Designing a minibinder against Nematocida ribosomal protein S7

The target is protein S7 of the small (40S) ribosomal subunit of Nematocida. The site is a stretch of beta strands where valines lie among charged side chains, many of them positive.

Target sequence: MSLKREDSNSNQNQQVANLIKNAIKGADIPEEEYSAIKITAIEKEGILTTTVAVSESIMTAMKKQKMALIEKMESILNGTVFIIRDRIVQEAIGKGGKTVIQSPITHTAYQEKVVNDLVAPSHIVDRRTVVREDGSKLEKMIIDAKHKAEASNRFEPMRVVFEEMFGKKALFLANYY

Starting minibinder: GNMEIELRKVKKGGIPYVQMDVKDGDKNYVIYLLLKDYLKKKDSFDRNPKKLKDYARRAIKKQ

Predicted complex (target, then binder):
């Protein structure tokens, strides 16, 4: 079951957003991109995770500091934190000349970006679809990680986020060379 | 039946394929299908996994 907390989470969400802004204040990032940061808490199966969805510009600007920022955010939020890229949307002129909101990237392309962001600093070496005897499907994401035990501690939070965001059953596991 | 199929993308000579690792009881098979051909069938396989299993059985028979 996913739960949303209002007042306490709102104050902590502002602290998290401020950590990002302070870490990259030397970059030329418009204020509206900081205002668009989306912070979503998921509590499921006894696991508390938070996703912090940022623009591509913010992700690029924070690249070197990302893991240190996540550590601070996890202390503030008392749970696992993932910084992911937000889905890009654009205004477009639809049939009849009306303005509509669309995304220039496919759902599958966005999913791949999110998976890569979830597993960072590790990377995906293989992705497999298992079709079981009963027809159910499982997405296996095989990760190359330098420190398998430390990376493995985050695999269940990664699964919870992926399944909640995309509605697909998943398994994250380490690849032994 | 008791068939489980694992699908993954691979490249052979720079050409993308789907590799199907098929476990059928105690027997294991490997089938390669061009990625472009797989994509034409993907929606059908997703809707009806029996069709994927039937495809695998026919491909094994031709080996």
């Amino acid at each position: 079951m996913s739960l949303k907390r209002e007042d306490s989470n709102s104050n902590q969400n502002q602290q998290v957003a401020n950590l990002i802004k302070n870490a990259i204040k030397g970059a030329d990032i418009p204020e509206e991109e900081y205002s668009a940061i989306k912070i979503t808490a998921i509590e499921k199966e006894g696991i508390l995770t938070t996703t912090v969805a940022v623009s591509e510009s913010i992700m690029t600007a924070m690249k070197k500091q990302k893991m240190a920022l996540i550590e601070k955010m996890e202390s503030i939020l008392n749970g696992t934190v993932f910084i992911i890229r937000d889905r890009i949307v654009q205004e477009a002129i639809g049939k009849g000349g009306k303005t509509v909101i669309q995304s220039p990237i496919t759902h599958t392309a966005y999913q791949e970006k999110v998976v890569n962001d979830l597993v960072a600093p590790s990377h995906i070496v293989d992705r497999r679809t298992v079709v079981r005897e009963d027809g159910s499907k499982l997405e296996k994401m095989i990760i190359d990680a330098k420190h398998k035990a430390e990376a493995s501690n985050r695999f269940e939070p990664m699964r919870v986020v992926f399944e909640e965001m995309f509605g697909k059953k998943a398994l994250f596991l380490a690849n032994y060379y | 039946g008791n068939m489980e199929i694992e699908l993954r993308k691979v490249k052979k000579g720079g050409i993308p394929y789907v590799q199907m690792d098929v476990k059928d009881g105690d027997k294991n098979y490997v089938i390669y299908l061009l990625l472009k051909d797989y994509l034409k069938k993907k929606d059908s396989f997703d809707r009806n996994p029996k069709k994927l299993k039937d495809y695998a059985r026919r491909a094994i028979k031709k080996q």

Every structure and binding outcome described here comes from computation, and none from measurement.

In the starting model, the binder's first strand pairs with a target strand through backbone hydrogen bonds to Thr129 and Val131, while two binder helices add contacts nearby. Residues numbered up to 63 belong to the binder, and higher numbers to the target. Each round mutates the current lead, meaning the best design so far.

1. What happens on changing glutamate 4 to aspartate? Result: Predicted affinity falls. Glu4, in the first strand, rests against the target's Val130 and Arg132 and forms a salt bridge with that arginine. Aspartate keeps the charge but is one carbon shorter, so it may lack the reach. The variant cannot be placed reliably on the target, and the starting design remains the lead.

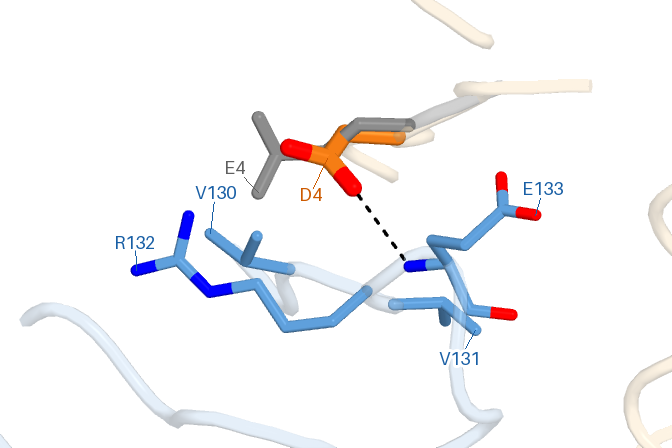
Glutamate 4 (gray) to aspartate (orange), with target Val130 and Arg132 in blue. Here and below, any dashes link polar atoms that lie close in one sampled model; a bond that most other predictions lack is treated as absent in the text.

2. What about asparagine 2 to arginine, methionine 3 to glutamate and isoleucine 5 to phenylalanine? Result: The trio is predicted to diminish binding and is dropped. In the lead, loop residues Asn2 and Met3 lie by the target's Glu133, and Ile5 pairs its backbone with Val131. A new glutamate might repel Glu133, but the variant's placement is uncertain and no single mutation can be blamed.

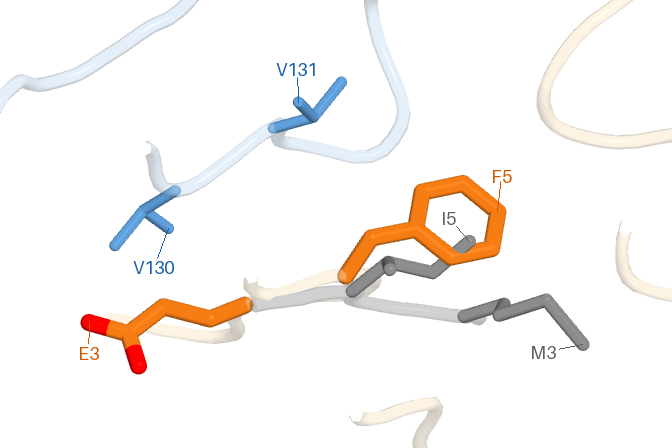
Isoleucine 5 to phenylalanine and methionine 3 to glutamate, with target Val130 and Val131.

3. How does glutamate 4 to aspartate fare alongside isoleucine 5 to valine? Result: This is expected to be a weaker binder than the current lead. Valine generally suits strands and could in principle keep the backbone bond to the target's Val131, but no dependable complex emerges. The shortened side chain at position 4 may again be the trouble.

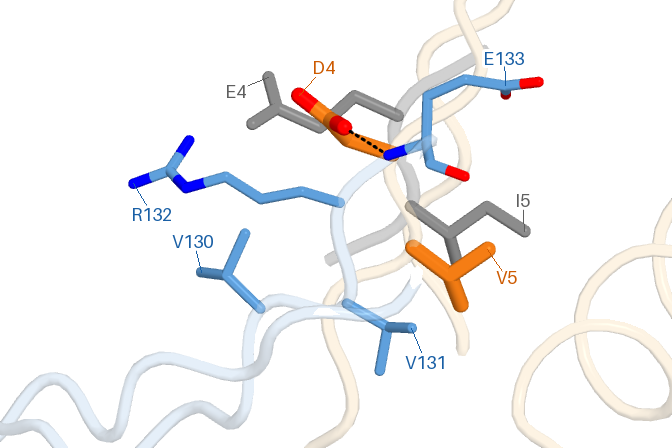
Glutamate 4 to aspartate and isoleucine 5 to valine, with target Val130 through Glu133.

4. What follows from changing glutamate 6 to phenylalanine? Result: Predicted affinity falls sharply. From the first strand, Glu6 lies against the target's Arg128 and Val130 and forms salt bridges with Arg128 and Lys140. An uncharged ring cannot replace those bridges, which may explain why the variant finds no convincing position.

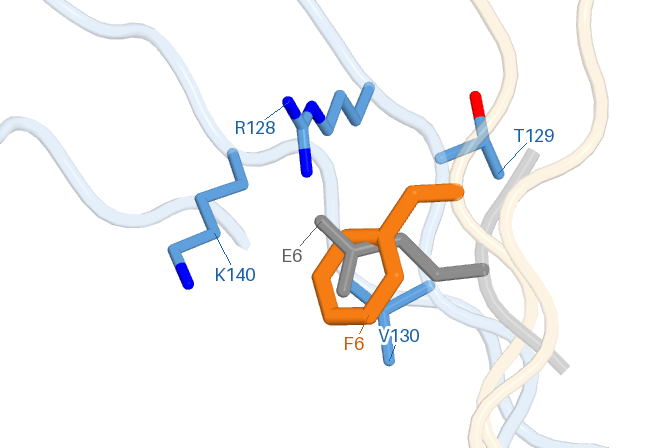
Glutamate 6 to phenylalanine, with target Arg128, Val130 and Lys140.

5. And glutamate 6 to leucine? Result: This mutation is also predicted to diminish binding greatly, leaving no trustworthy model of the complex. Leucine is smaller than phenylalanine, so ring bulk alone is an unlikely explanation. Both remove the negative charge facing the target's Arg128 and Lys140.

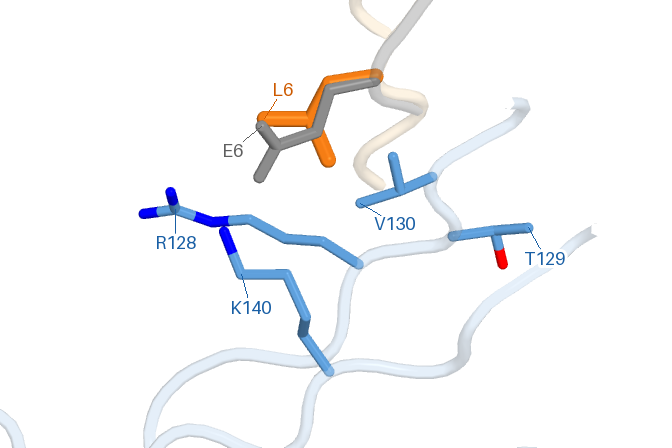
Glutamate 6 to leucine, overlaid on the earlier design's pose, with target Arg128 and Lys140.

6. What comes of leucine 7 to glutamine, aspartate 43 to lysine and aspartate 46 to glutamate? Result: A weaker binder is expected, so the lead stays. Leu7 pairs its backbone with the target's Thr129. In the first helix, Asp46 forms a salt bridge with Lys137, while Asp43 has no lasting target contact. Either interaction could be disturbed, but the variant's geometry is too uncertain to tell.

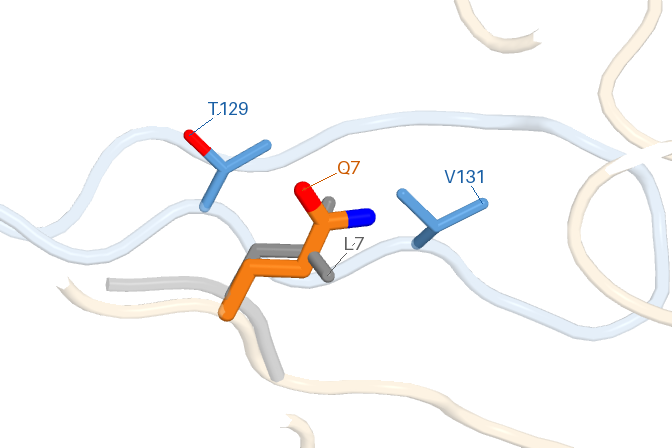
Leucine 7 to glutamine, with target Thr129 and Val131.

7. What about glutamine 19 to arginine, isoleucine 31 to valine and proline 49 to alanine? Result: Predicted affinity rises sharply, and all three mutations enter the lead. Positions 19 and 31, in the second and third strands, make no steady target contact before or after. In the second helix, Ala49 sits against the target's Gly135 as proline did. Elsewhere, Asp46 gains a backbone hydrogen bond with Lys137, and Glu4 loses its salt bridge to Arg132. The binder may settle differently against the site, though the credit cannot be divided among the mutations.

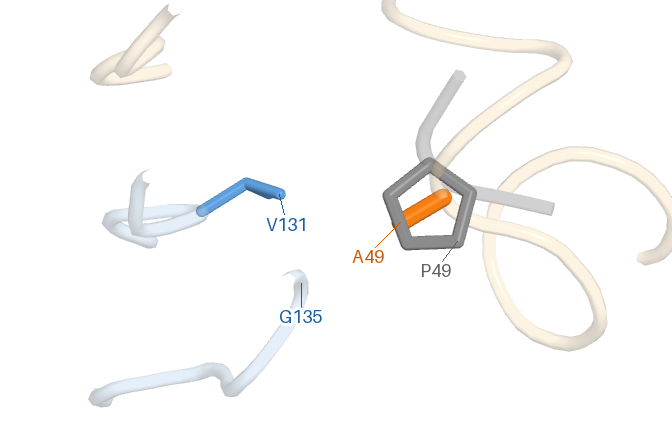
Proline 49 to alanine, with target Val131 and Gly135.

8. What does alanine 49 to leucine do? Result: It is predicted to diminish binding, so alanine stays. Leucine still meets the target's Gly135, but Leu7 stops packing against Thr129, and the hydrogen bonds from Asp46 to Lys137 and from Lys53 to Arg132 disappear. Such scattered losses suggest that the larger side chain nudges the binder out of position.

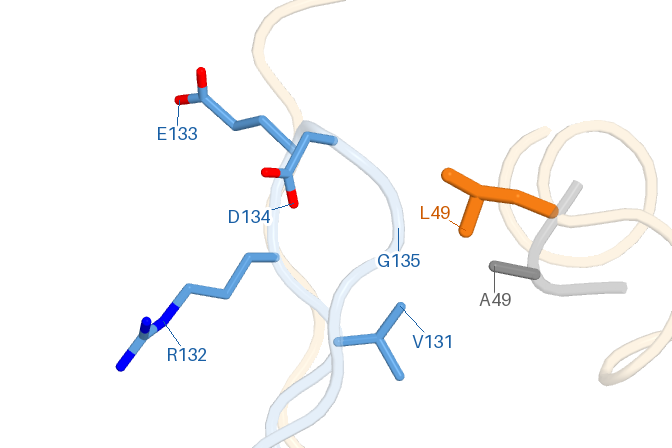
Alanine 49 to leucine, with target Val131 through Gly135.

9. How does the lead respond to changing methionine 3 to asparagine? Result: Predicted affinity is about the same, and the mutation is not kept. Met3 only grazes the target, whereas Asn3 rests on Glu133 and pairs backbones with it. Lys53 also gains contact with Glu133, but Glu4 loses its packing against Arg132, so the changes may cancel.

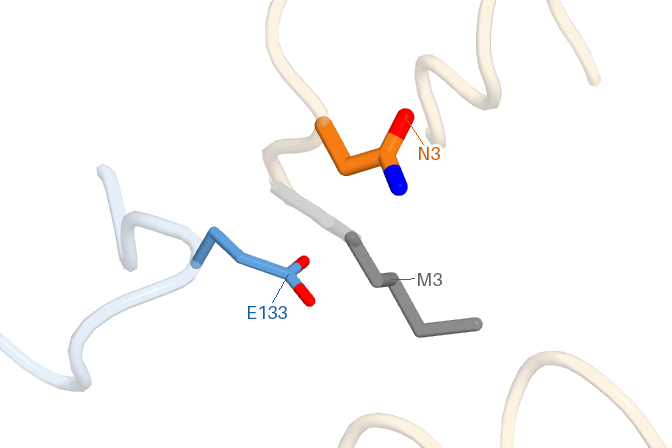
Methionine 3 to asparagine, with target Glu133.

10. What happens with methionine 3 to arginine, glutamate 6 to glutamine and leucine 7 to asparagine? Result: A much weaker binder is expected, with no clear placement on the target. Glutamine has roughly glutamate's shape but lacks the charge that pairs with the target's Arg128 and Lys140. That fits rounds 4 and 5, although the new arginine, or replacing the leucine against Thr129, could also contribute.

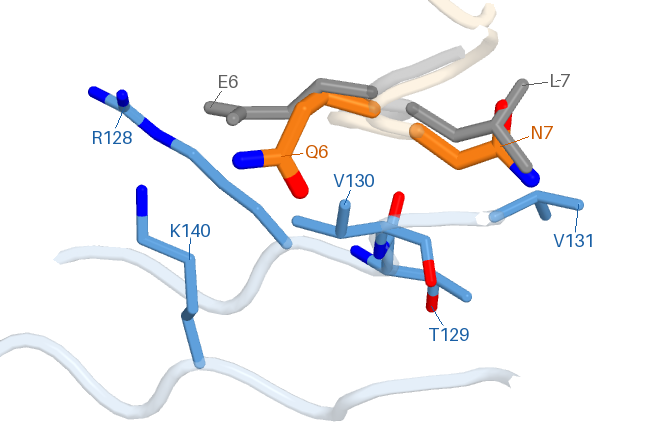
Glutamate 6 to glutamine and leucine 7 to asparagine, overlaid on the earlier pose, with target Arg128, Thr129 and Lys140.

11. What is the effect of asparagine 2 to aspartate? Result: Predicted binding is essentially unchanged, and the lead stands. Asn2 only brushes the target's Glu133. Aspartate puts a like charge near it, and Glu4 loses its packing against Arg132. Perhaps the loop at the chain's end is loose enough to tolerate the repulsion.

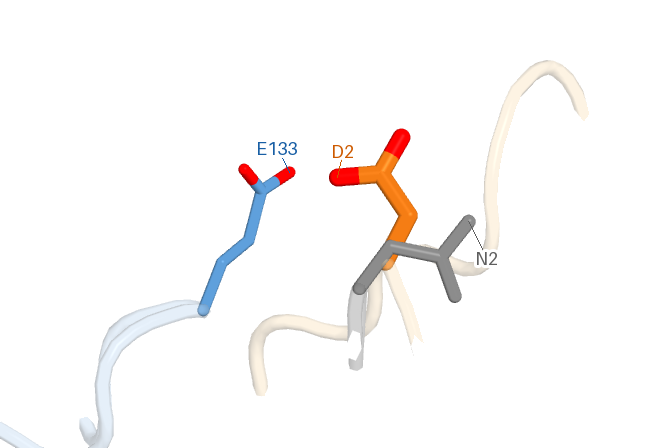
Asparagine 2 to aspartate, with target Glu133.

12. How about leucine 33 to methionine with lysine 61 to alanine? Result: The pair is predicted to boost binding and is carried forward. Neither position 33, in the third strand, nor position 61, in the second helix, touches the target consistently before or after. The contacts do not explain this gain.

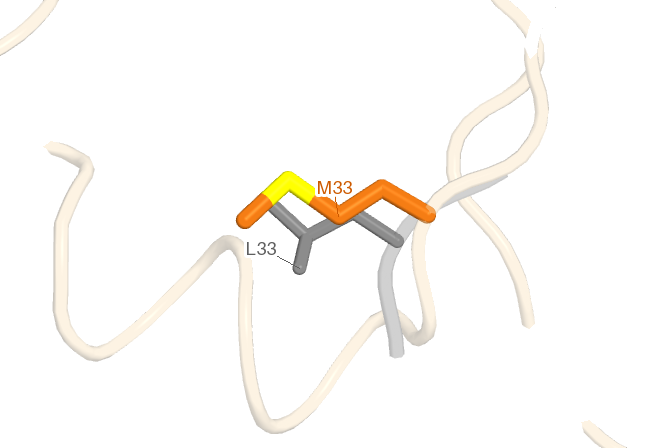
Leucine 33 to methionine, with no target residue near enough to draw.

13. What comes of glutamate 6 to glycine with leucine 52 to tyrosine? Result: Predicted affinity falls steeply, and the complex cannot be modelled with confidence. Glycine removes the side chain that bridges to the target's Arg128 and Lys140, and it tends to loosen strands. Tyrosine may also crowd the spot where Leu52, in the second helix, meets Val131, but its effect is not isolated.

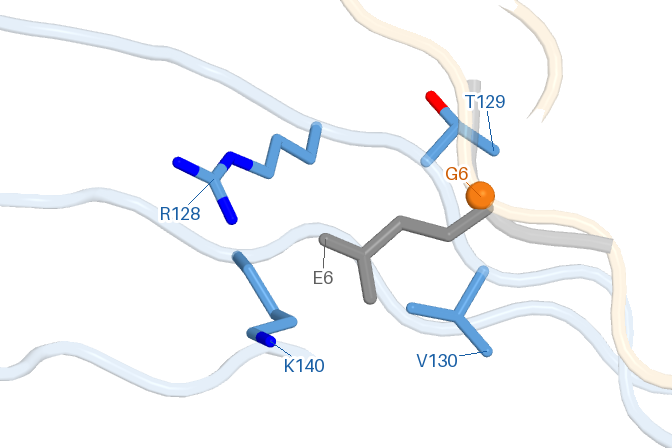
Glutamate 6 to glycine, overlaid on the earlier pose, with target Arg128 and Lys140.

14. What does lysine 53 to phenylalanine do? Result: Predicted affinity rises, making this the current lead. From the second helix, Lys53 hydrogen bonds to the target's backbone at Arg132 and Glu133. Phenylalanine instead lies across Val131, Arg132 and Glu133. Asn2 and Met3 gain backbone hydrogen bonds to Glu133, and Met3 settles against it, although Leu7 loses its packing on Thr129. Covering this patch with a broad ring may be worth more than the bonds of a flexible lysine.

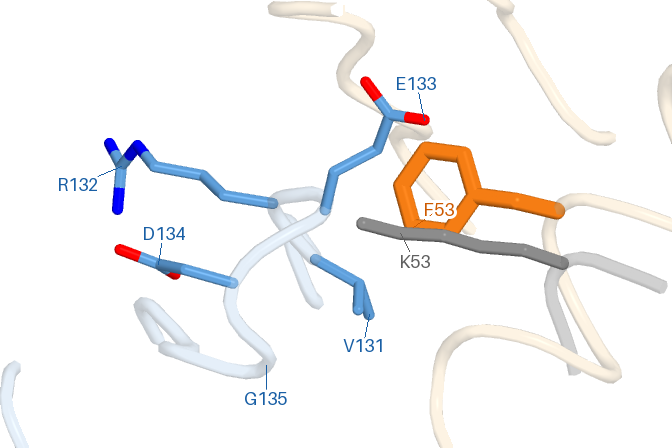
Lysine 53 to phenylalanine, with target Val131 through Gly135.

15. What about leucine 7 to methionine? Result: The variant is expected to bind about as well as the lead, and leucine stays. Methionine keeps the backbone bond to the target's Thr129 and adds packing against it. That extra contact appears to count for little.

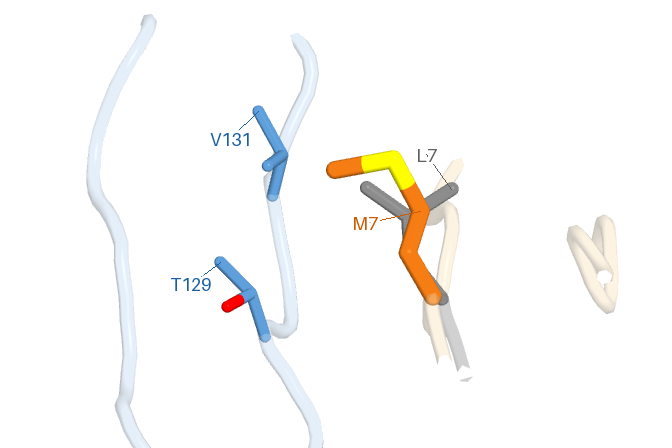
Leucine 7 to methionine, with target Thr129 and Val131.

16. What follows from glycine 1 to asparagine? Result: Predicted affinity holds level, so the lead is unchanged. Gly1 skims the target's Glu133, while asparagine makes no lasting contact, and neighboring Asn2 loses its backbone hydrogen bond to Glu133. The very tip of the binder seems to contribute little.

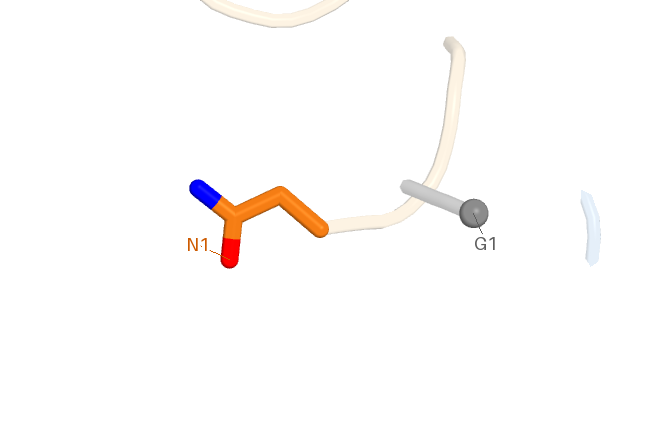
Glycine 1 to asparagine, with the old binder overlaid on the new pose and no target residue near enough to draw.

17. How do leucine 7 to methionine, valine 31 to isoleucine and alanine 49 to valine fare together? Result: Predicted binding hardly moves, and none is kept. Met7 again rests on the target's Thr129, and position 31 stays out of contact. Val49 sits against Gly135, which Ala49 only grazes in this lead. Valine may fit where the longer leucine does not, and restoring Ile31 without evident cost suggests that Val31 is not essential.

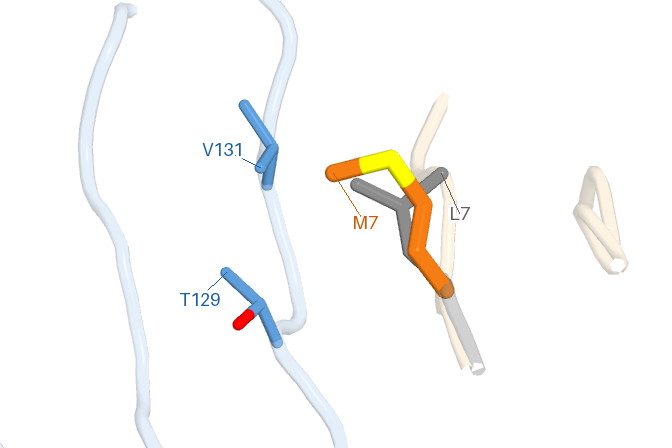
Leucine 7 to methionine, shown beside target Thr129 and Val131.

18. What happens with leucine 7 to isoleucine, leucine 52 to valine and arginine 57 to methionine? Result: Predicted affinity stays about the same, and the lead is retained. Ile7 keeps the backbone bond to the target's Thr129. In the second helix, the shorter Val52 scarcely reaches Val131, and Met57 gives up arginine's salt bridge to Glu133. Asp46 gains a backbone hydrogen bond with Lys137, which may offset those losses.

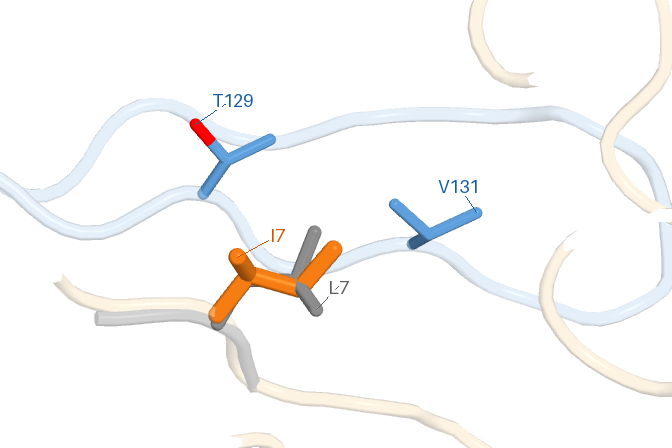
Leucine 7 to isoleucine, with target Thr129 and Val131.

The best design overall is the lead from round 14, which has a confidently modelled interface and is predicted to bind far more strongly than the start. It carries glutamine 19 to arginine, isoleucine 31 to valine, leucine 33 to methionine, proline 49 to alanine, lysine 53 to phenylalanine and lysine 61 to alanine.

Final sequence: GNMEIELRKVKKGGIPYVRMDVKDGDKNYVVYMLLKDYLKKKDSFDRNAKKLFDYARRAIAKQ

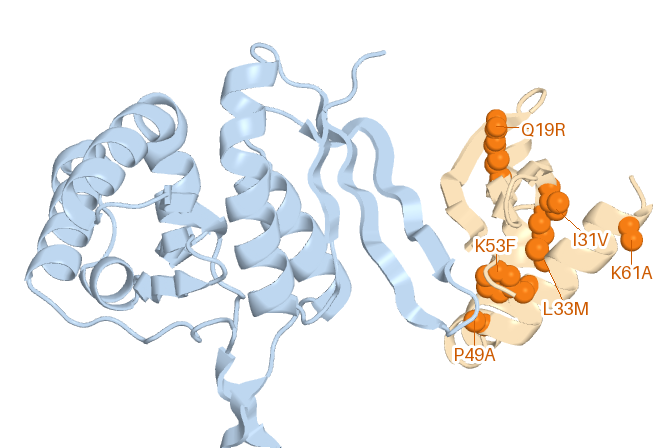
The final complex, with the target pale blue, the binder pale orange and side chains that differ from the start as orange spheres.

For this target, the predictions favor a binder strand whose backbone pairs with Val131 and Thr129 through positions 5 and 7. The clearest preference is for glutamate at position 6, facing the target's Arg128 and Lys140. Position 4 favors glutamate over aspartate beside Val130 and Arg132, while position 7 accepts the hydrophobic leucine, methionine or isoleucine.

Around that strand, the models favor phenylalanine at 53, covering the target's Val131 through Glu133, and a compact residue such as alanine at 49. Met3 against Glu133, Leu52 against Val131, and salt bridges from Asp46 to Lys137 and Arg57 to Glu133 support the interface, though positions 3, 52 and 57 tolerate some change. Positions away from the interface can matter too.

The predictions argue against shortening Glu4, placing leucine at 49 and, above all, removing the charge at 6. Polar residues at 7 are also suspect, although they appear only alongside other mutations.